# Reading the interface between a minibinder and a NUDIX protein

The target is a NUDIX domain-containing protein from Bacilli, possibly a single domain of it: MDSHLTQTNLKFEKEAGYPTPKVDVRALILDENDQILLVKDALAQTWALPGGFAEVGISPVENIVKEVHEETGLNVAVNNLIAVYDTNKSNPENSLAHYYKLIFYCKKLSGELTTSLETSSIAFFNLKELPELSTRRNTKKQIIECFKNRDQQTLIE

The starting design is an 85-residue helical minibinder: MEERTKKLLTEVEYMLKFARKMFKEVKDPELRKEFREIIRFLEILEDFLKNNPNLSEEVYDFIDDLIEFFYQKIKRLLRRLEALQ

Modelled complex:
């Protein structure tokens, strides 16, 4: 007989194939003054950590390194995983979309800031003077948490 | 106008402005067709939001998901366009 979990299962069954959360990868990159690298989205005209949805076929580290290069022109190495956020806990009112956000602490190896068709502006910001952030990506709270805990045990939400 | 409607409408209008610019600049017929289809849908959504300034939370959540869907679709088109160059 159907259980009380039927409603939850129906929500996930509306996705193509077996329902799993999507994976989003983001990078915290600091300059020598501990300012945070953000990218201005050409479509949304709001700022966010560099990153995006992970692609099938490559590792999470490969994904974030690729995304950072495409969006900013920088080549980075991943230092550690800072946090894993669950959108069902972070954004409970948006229950129709579920994904995990992996936030990596990344260090610049080389490259120069270069915009793209997706990225209209790139800049470092002081943590206390963050610009208008996308409400759909990482919240101000998440960015502050990641900054404070960048060298600490990974936060798992 | 309700604050949430203003936010969503602003997002749709930015996406429309961007998609229309790309439609003018892109030469590839398949990419042009896809941008045109996106523009049509976003124009319908824009009109809907303008004519329905107070919606239930459930409808707002659905529109949020639609905006995210089209945002991701445009990003995929941009990746394809960059690959052609």
């Amino acid at each position: 007989m159907d259980s009380h979990l039927t409603q939850t299962n129906l929500k996930f069954e509306k996705e193509a194939g077996y329902p799993t959360p999507k994976v989003d990868v983001r990078a915290l990159i600091l300059d020598e003054n501990d300012q945070i690298l953000l990218v201005k989205d050409a479509l949304a005209q709001t700022w966010a950590l560099p990153g995006g949805f992970a692609e099938v076929g490559i590792s999470p580290v490969e994904n974030i390194v690729k995304e950072v290069h495409e969006e900013t022109g920088l080549n980075v190495a991943v230092n550690n995983l800072i946090a894993v956020y669950d959108t069902n806990k972070s954004n409970p009112e948006n229950s129709l979309a579920h994904y995990y956000k992996l936030i990596f602490y990344c260090k610049k190896l080389s490259g120069e800031l270069t915009t793209s068709l997706e990225t209209s502006s790139i800049a470092f910001f002081n943590l206390k003077e963050l610009p208008e952030l996308s409400t759909r990506r990482n919240t101000k709270k998440q960015i502050i948490e990641c900054f404070k805990n960048r060298d600490q045990q990974t936060l798992i939400e | 106008m309700e604050e949430r409607t203003k936010k969503l409408l602003t997002e749709v209008e930015y996406m429309l402005k961007f998609a229309r610019k790309m439609f003018k600049e892109v030469k590839d017929p398949e990419l042009r067709k896809e941008f045109r289809e996106i523009i049509r849908f976003l124009e319908i959504l824009e009109d809907f939001l303008k004519n329905n300034p107070n919606l239930s939370e459930e409808v707002y959540d659905f529109i949020d998901d639609l905006i995210e869907f089209f945002y991701q679709k445009i990003k995929r088109l941009l990746r394809r366009l960059e690959a052609l160059q």

The site on the target combines nonpolar side chains (L43, F53, L96, L117) with an acidic cluster (E55, E67, E70, E118) and a basic loop (R136, R137). The binder meets it mainly through helix 3, with helix 1 alongside. All structures and binding outcomes here come from computation, and none has been measured. Each variant is made from and compared with the baseline, meaning the best design so far.

## 1. F to V at position 18, E to D at position 82

Carrying these substitutions, the binder is predicted to bind much like the baseline. In helix 1, the smaller V18 keeps target L43 but loses A42, while in helix 3, D82 preserves the hydrogen bond to the backbone of target L117. Shortening both side chains seems tolerated, but neither change is kept.

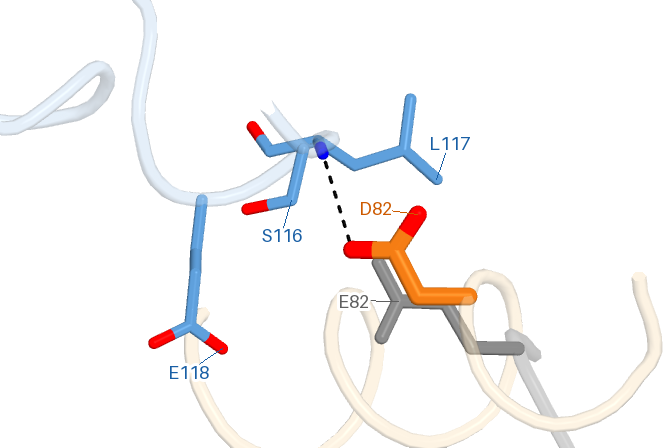
E to D at position 82 near target L117 and E118, with the old side chain gray, the new one orange and target residues blue. In every panel, a dashed line is a polar contact in that particular model; a bond that most other predictions lack is treated as absent in the text.

## 2. Y to F at position 14

Modelled engagement of the target is essentially unchanged, and the baseline stands. Binder Y14 rests against target Q45, whereas F14, lacking the hydroxyl, only grazes L43 and A44. The Q45 contact apparently contributes little.

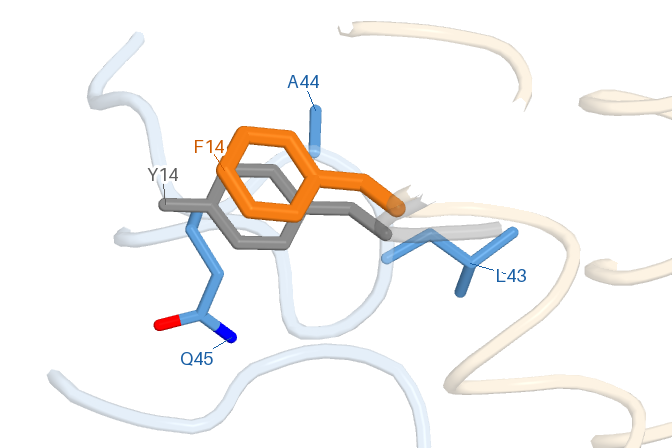
Y to F at position 14, with target L43, A44 and Q45.

## 3. D to S at position 65, L to E at position 78

Introduced into the baseline, this pair greatly loosens predicted binding and is dropped. Beforehand, binder D65 lies against target L96, and binder L78 against target L117 and E118. The variant cannot be placed reliably, so its contacts are unknown. Replacing a nonpolar side chain with an acid beside target E118 is a plausible cause, though the two effects cannot be separated.

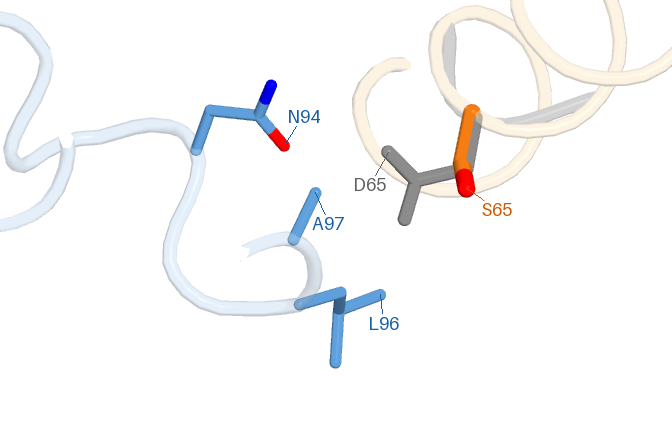
D to S at position 65 near target N94, L96 and A97, with the variant laid onto the earlier design's pose.

## 4. E to F at position 68

For this substitution, predicted binding is lower, so E68 stays. In the middle of helix 3, the glutamate forms a salt bridge with target R137, which phenylalanine trades for contact with target F53. Target R136 also loses its backbone hydrogen bond with binder D64 and its contact with binder I67. The new aromatic contact probably cannot repay the weaker hold on the basic loop.

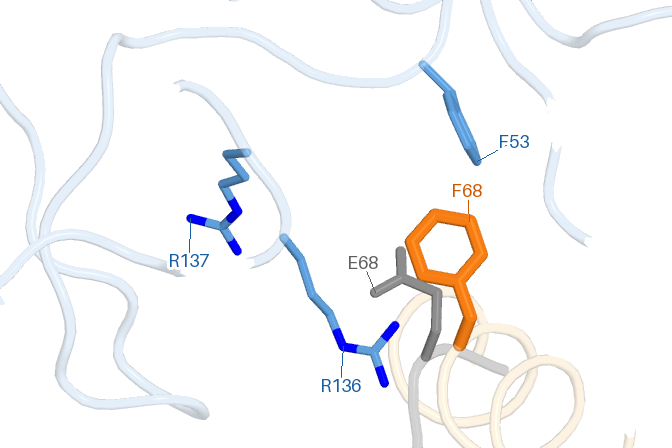
E to F at position 68, with target F53, R136 and R137.

## 5. E to R at position 82

What happens to predicted binding here is that it goes up, and this variant becomes the baseline. Binder E82 touches target L117 and hydrogen-bonds to its backbone; R82 instead lies against target E70 and forms salt bridges with E70 and E118. Nearby, binder R79 gives up E70 and gains a hydrogen bond to the backbone of target F53. The likely benefit is a positive charge replacing a negative one beside the acidic cluster.

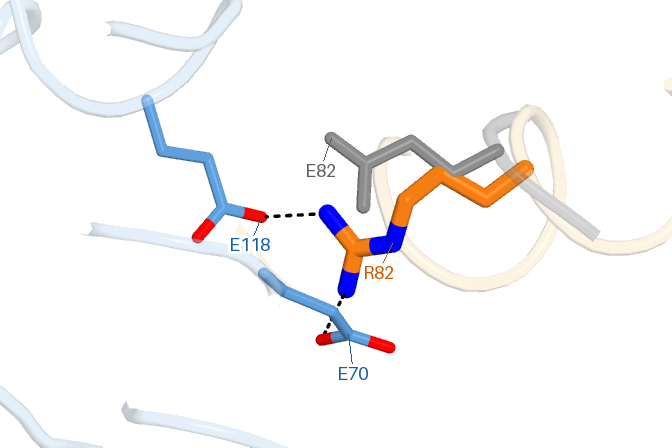
E to R at position 82 near target E70 and E118, with the old binder laid onto the new pose.

## 6. Q to I at position 72, R to K at position 79

With this pair, the binder is expected to bind better than the baseline, and both substitutions carry forward. I72 keeps the glutamine's contact with target F53 and adds K22. K79 retains salt bridges with target E55 and E67, but not the backbone hydrogen bond to F53.

Around them, binder Y71 and K75 settle against target F53, and binder E68 hydrogen-bonds to target Y99, while binder D65 and R82 let go of target L96 and E118, respectively. Closer packing around F53 may explain the gain, but neither substitution can be credited alone.

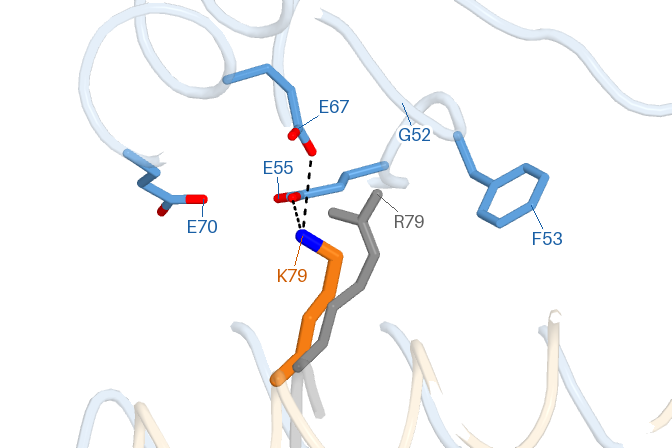
R to K at position 79, with target F53, E55, E67 and E70.

## 7. Y to N at position 14

Computed engagement of the target holds about level, so Y14 remains. Asparagine keeps the contact with target Q45 and adds a hydrogen bond to the backbone of A44. An extra hydrogen bond need not help, since both partners must generally give up bonds to water to form it.

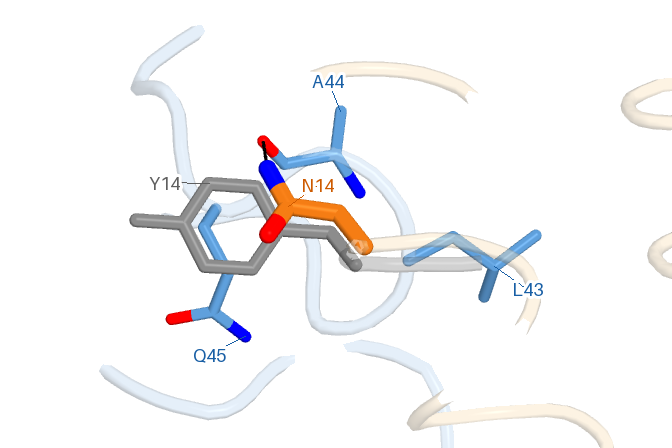
Y to N at position 14, with target L43, A44 and Q45.

## 8. L to E at position 8, K to Y at position 79

Placed in the baseline, these substitutions loosen predicted binding, and neither is retained. Position 8 only brushes target R136 with either side chain. Y79 leans on target E55 but loses the lysine's salt bridges with E55 and E67, and binder R76 now sits near the similarly charged target K22. Lost charge pairing is the likeliest explanation, although E8 could also disturb the binder's own packing.

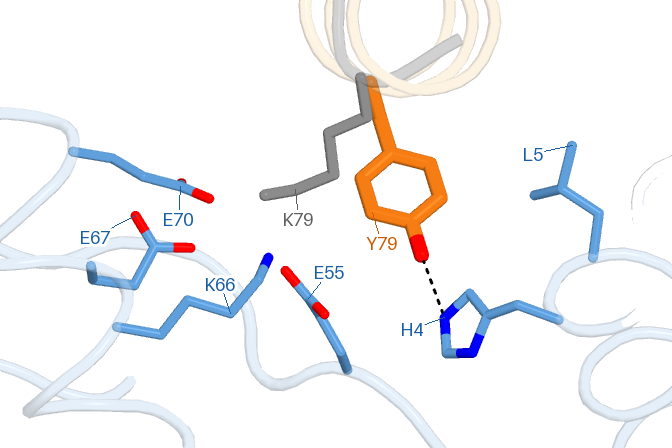
K to Y at position 79, with target E55, K66, E67 and E70.

## 9. D to N at position 61, D to Y at position 65

For this helix 3 pair, modelled binding is higher, giving a new baseline. Both aspartates make only glancing contact with the target. N61 remains marginal, near target E93 and L96, while Y65 rests on L96. The gain could come from that nonpolar contact, from shedding negative charge near target E93, or from both.

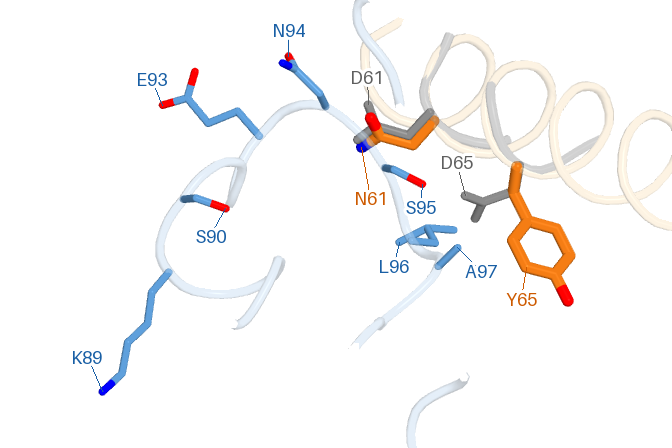
D to Y at position 65 and D to N at position 61, with target S90, E93, N94 and L96.

## 10. Y to D at position 71

Predicted binding goes down with this substitution, so Y71 stays. The tyrosine hydrogen-bonds to target D41 and nestles among D41, L43, F53 and R137. Aspartate gains a salt bridge with R137, but abandons that packing and puts a negative charge beside D41. Binder K75 also loses its salt bridge with target E118. This spot appears to suit a large ring with a polar tip better than a small acid.

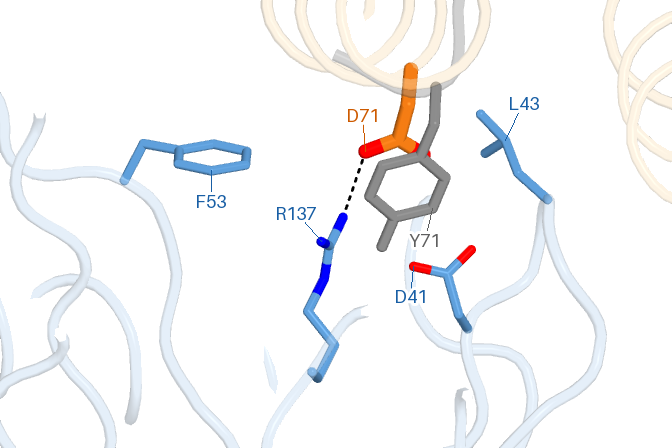
Y to D at position 71, with target D41, L43, F53 and R137.

## 11. Y to N at position 14, M to L at position 15

Carrying both changes, the binder is predicted to bind about as well as the baseline, which stands. N14 again adds a hydrogen bond to the backbone of target A44, and L15 sits against target L43, which methionine scarcely reaches. These added contacts bring no evident benefit.

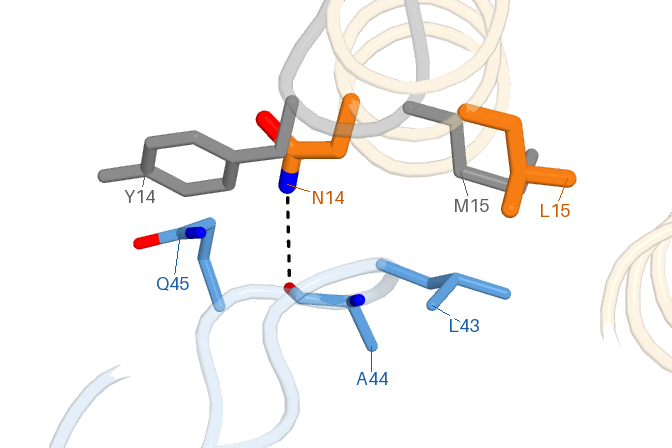
Y to N at position 14 and M to L at position 15, with target L43, A44 and Q45.

## 12. R to Q at position 20

Predicted engagement persists largely unchanged, and the substitution is not adopted. Neither side chain at this helix 1 position makes lasting contact with the target, which probably explains why removing the charge matters so little.

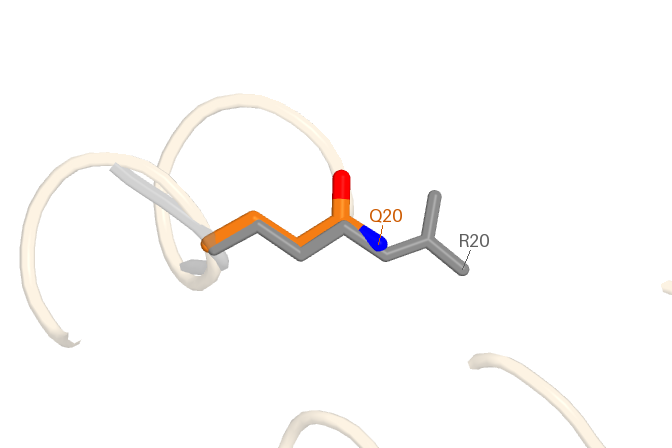
R to Q at position 20, with no target residue close enough to draw.

## 13. D to A at position 47, D to S at position 64

Added to the baseline, this pair roughly preserves modelled binding and is not kept. Position 47, in helix 2, has no stable target contact before or after. S64 swaps the aspartate's salt bridge with target R136 for a hydrogen bond and keeps the backbone hydrogen bond. Binder E11 gains packing against R136, while binder K7 loses its hold on target T135, so small changes may be cancelling.

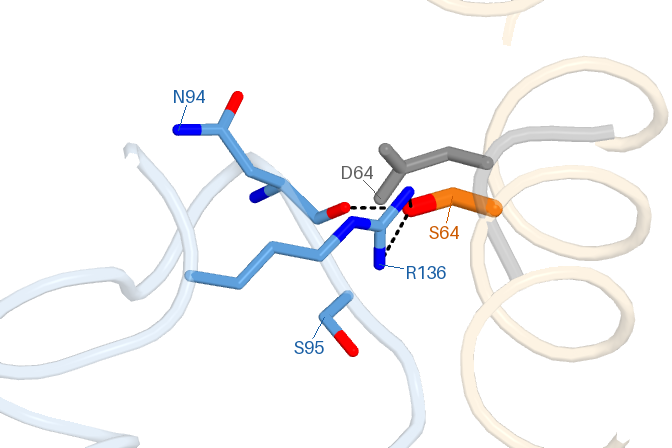
D to S at position 64, with target N94, S95 and R136.

## 14. E to D at position 34, D to S at position 64

For these substitutions, computed binding is about steady, and the baseline remains. Neither acid at position 34, in helix 2, engages the target consistently. S64 again replaces the salt bridge to target R136 with a hydrogen bond, suggesting that a neutral polar group can serve here.

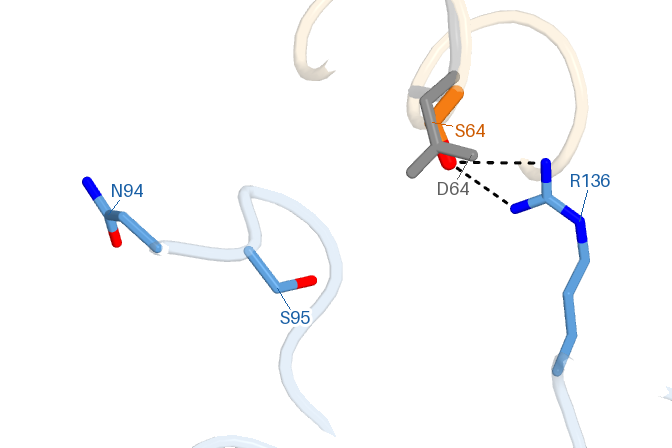
D to S at position 64, shown beside target N94, S95 and R136.

## 15. M to L at position 15, D to S at position 64

Predicted binding more or less stays put, and neither substitution carries forward. L15 firms up the contact with target L43, and S64 again hydrogen-bonds to target R136. Similar outcomes with three different partner substitutions make it likely that the charge at position 64 is dispensable.

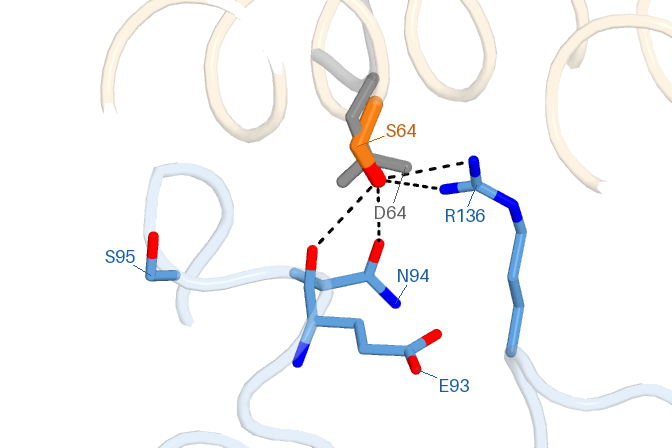
D to S at position 64, with target E93, N94, S95 and R136.

## 16. M to L at position 15, Y to A at position 65

With these two changes, the binder is expected to bind much like the baseline, which is retained. L15 meets target L43 as before, and A65 still touches target L96 despite losing the ring. Unless L15 is compensating, the gain in variant 9 probably owes less to tyrosine's bulk than to removing one or both aspartates.

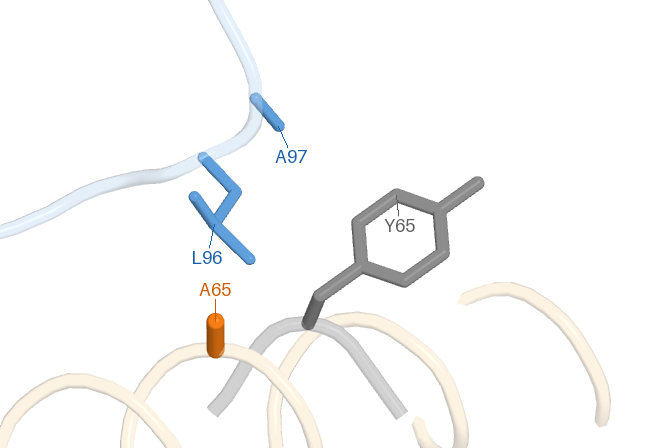
Y to A at position 65, with target L96 and A97.

## 17. K to A at position 33, E to D at position 34

Modelled engagement stays about the same, and the baseline stands. Both positions lie in helix 2 and lack persistent target contacts with either the old or the new side chains, consistent with a neutral result.

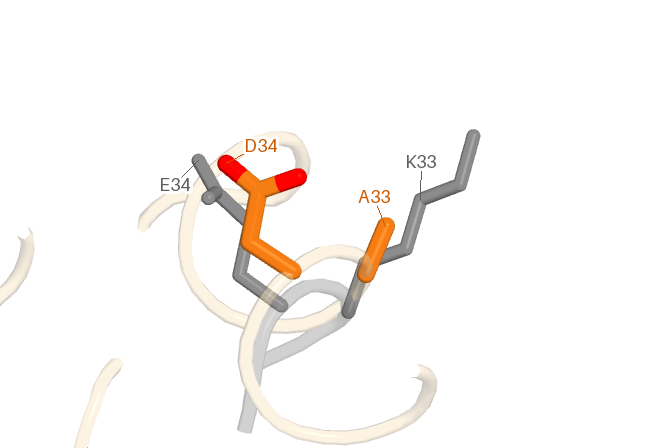
K to A at position 33 and E to D at position 34, with no target residue close enough to draw.

## The best design and what the target favors

The best design is variant 9: MEERTKKLLTEVEYMLKFARKMFKEVKDPELRKEFREIIRFLEILEDFLKNNPNLSEEVYNFIDYLIEFFYIKIKRLLKRLRALQ

It carries D to N at position 61, D to Y at position 65, Q to I at position 72, R to K at position 79 and E to R at position 82, all in helix 3. It is predicted to bind far better than the starting design, with a confidently modelled interface.

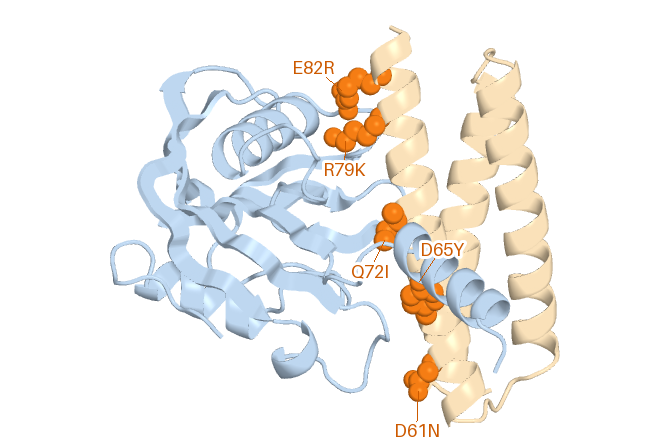
The final complex, with the target pale blue, the binder pale orange and side chains that differ from the start as orange spheres.

The predictions favor a helix 3 whose charges complement the target's. Binder E68 pairs with R137 in the target's basic loop, while positive side chains at positions 75, 79 and 82 face the acidic cluster. Between these regions, the favored design has tyrosine at position 71 and isoleucines at positions 72 and 74, covering target L43 and F53. Uncharged residues appear preferable at positions 61 and 65 taken together, though 65 need not be large. Position 64 accepts either aspartate or serine as a partner for target R136.

The changes tried in helix 2 and at positions 14, 15, 18 and 20 offer little predicted gain. The predictions argue against trading the salt bridges at position 68, and probably 79, for aromatic contacts, and against placing an acid at position 71 or, less certainly, at position 78 beside target E118.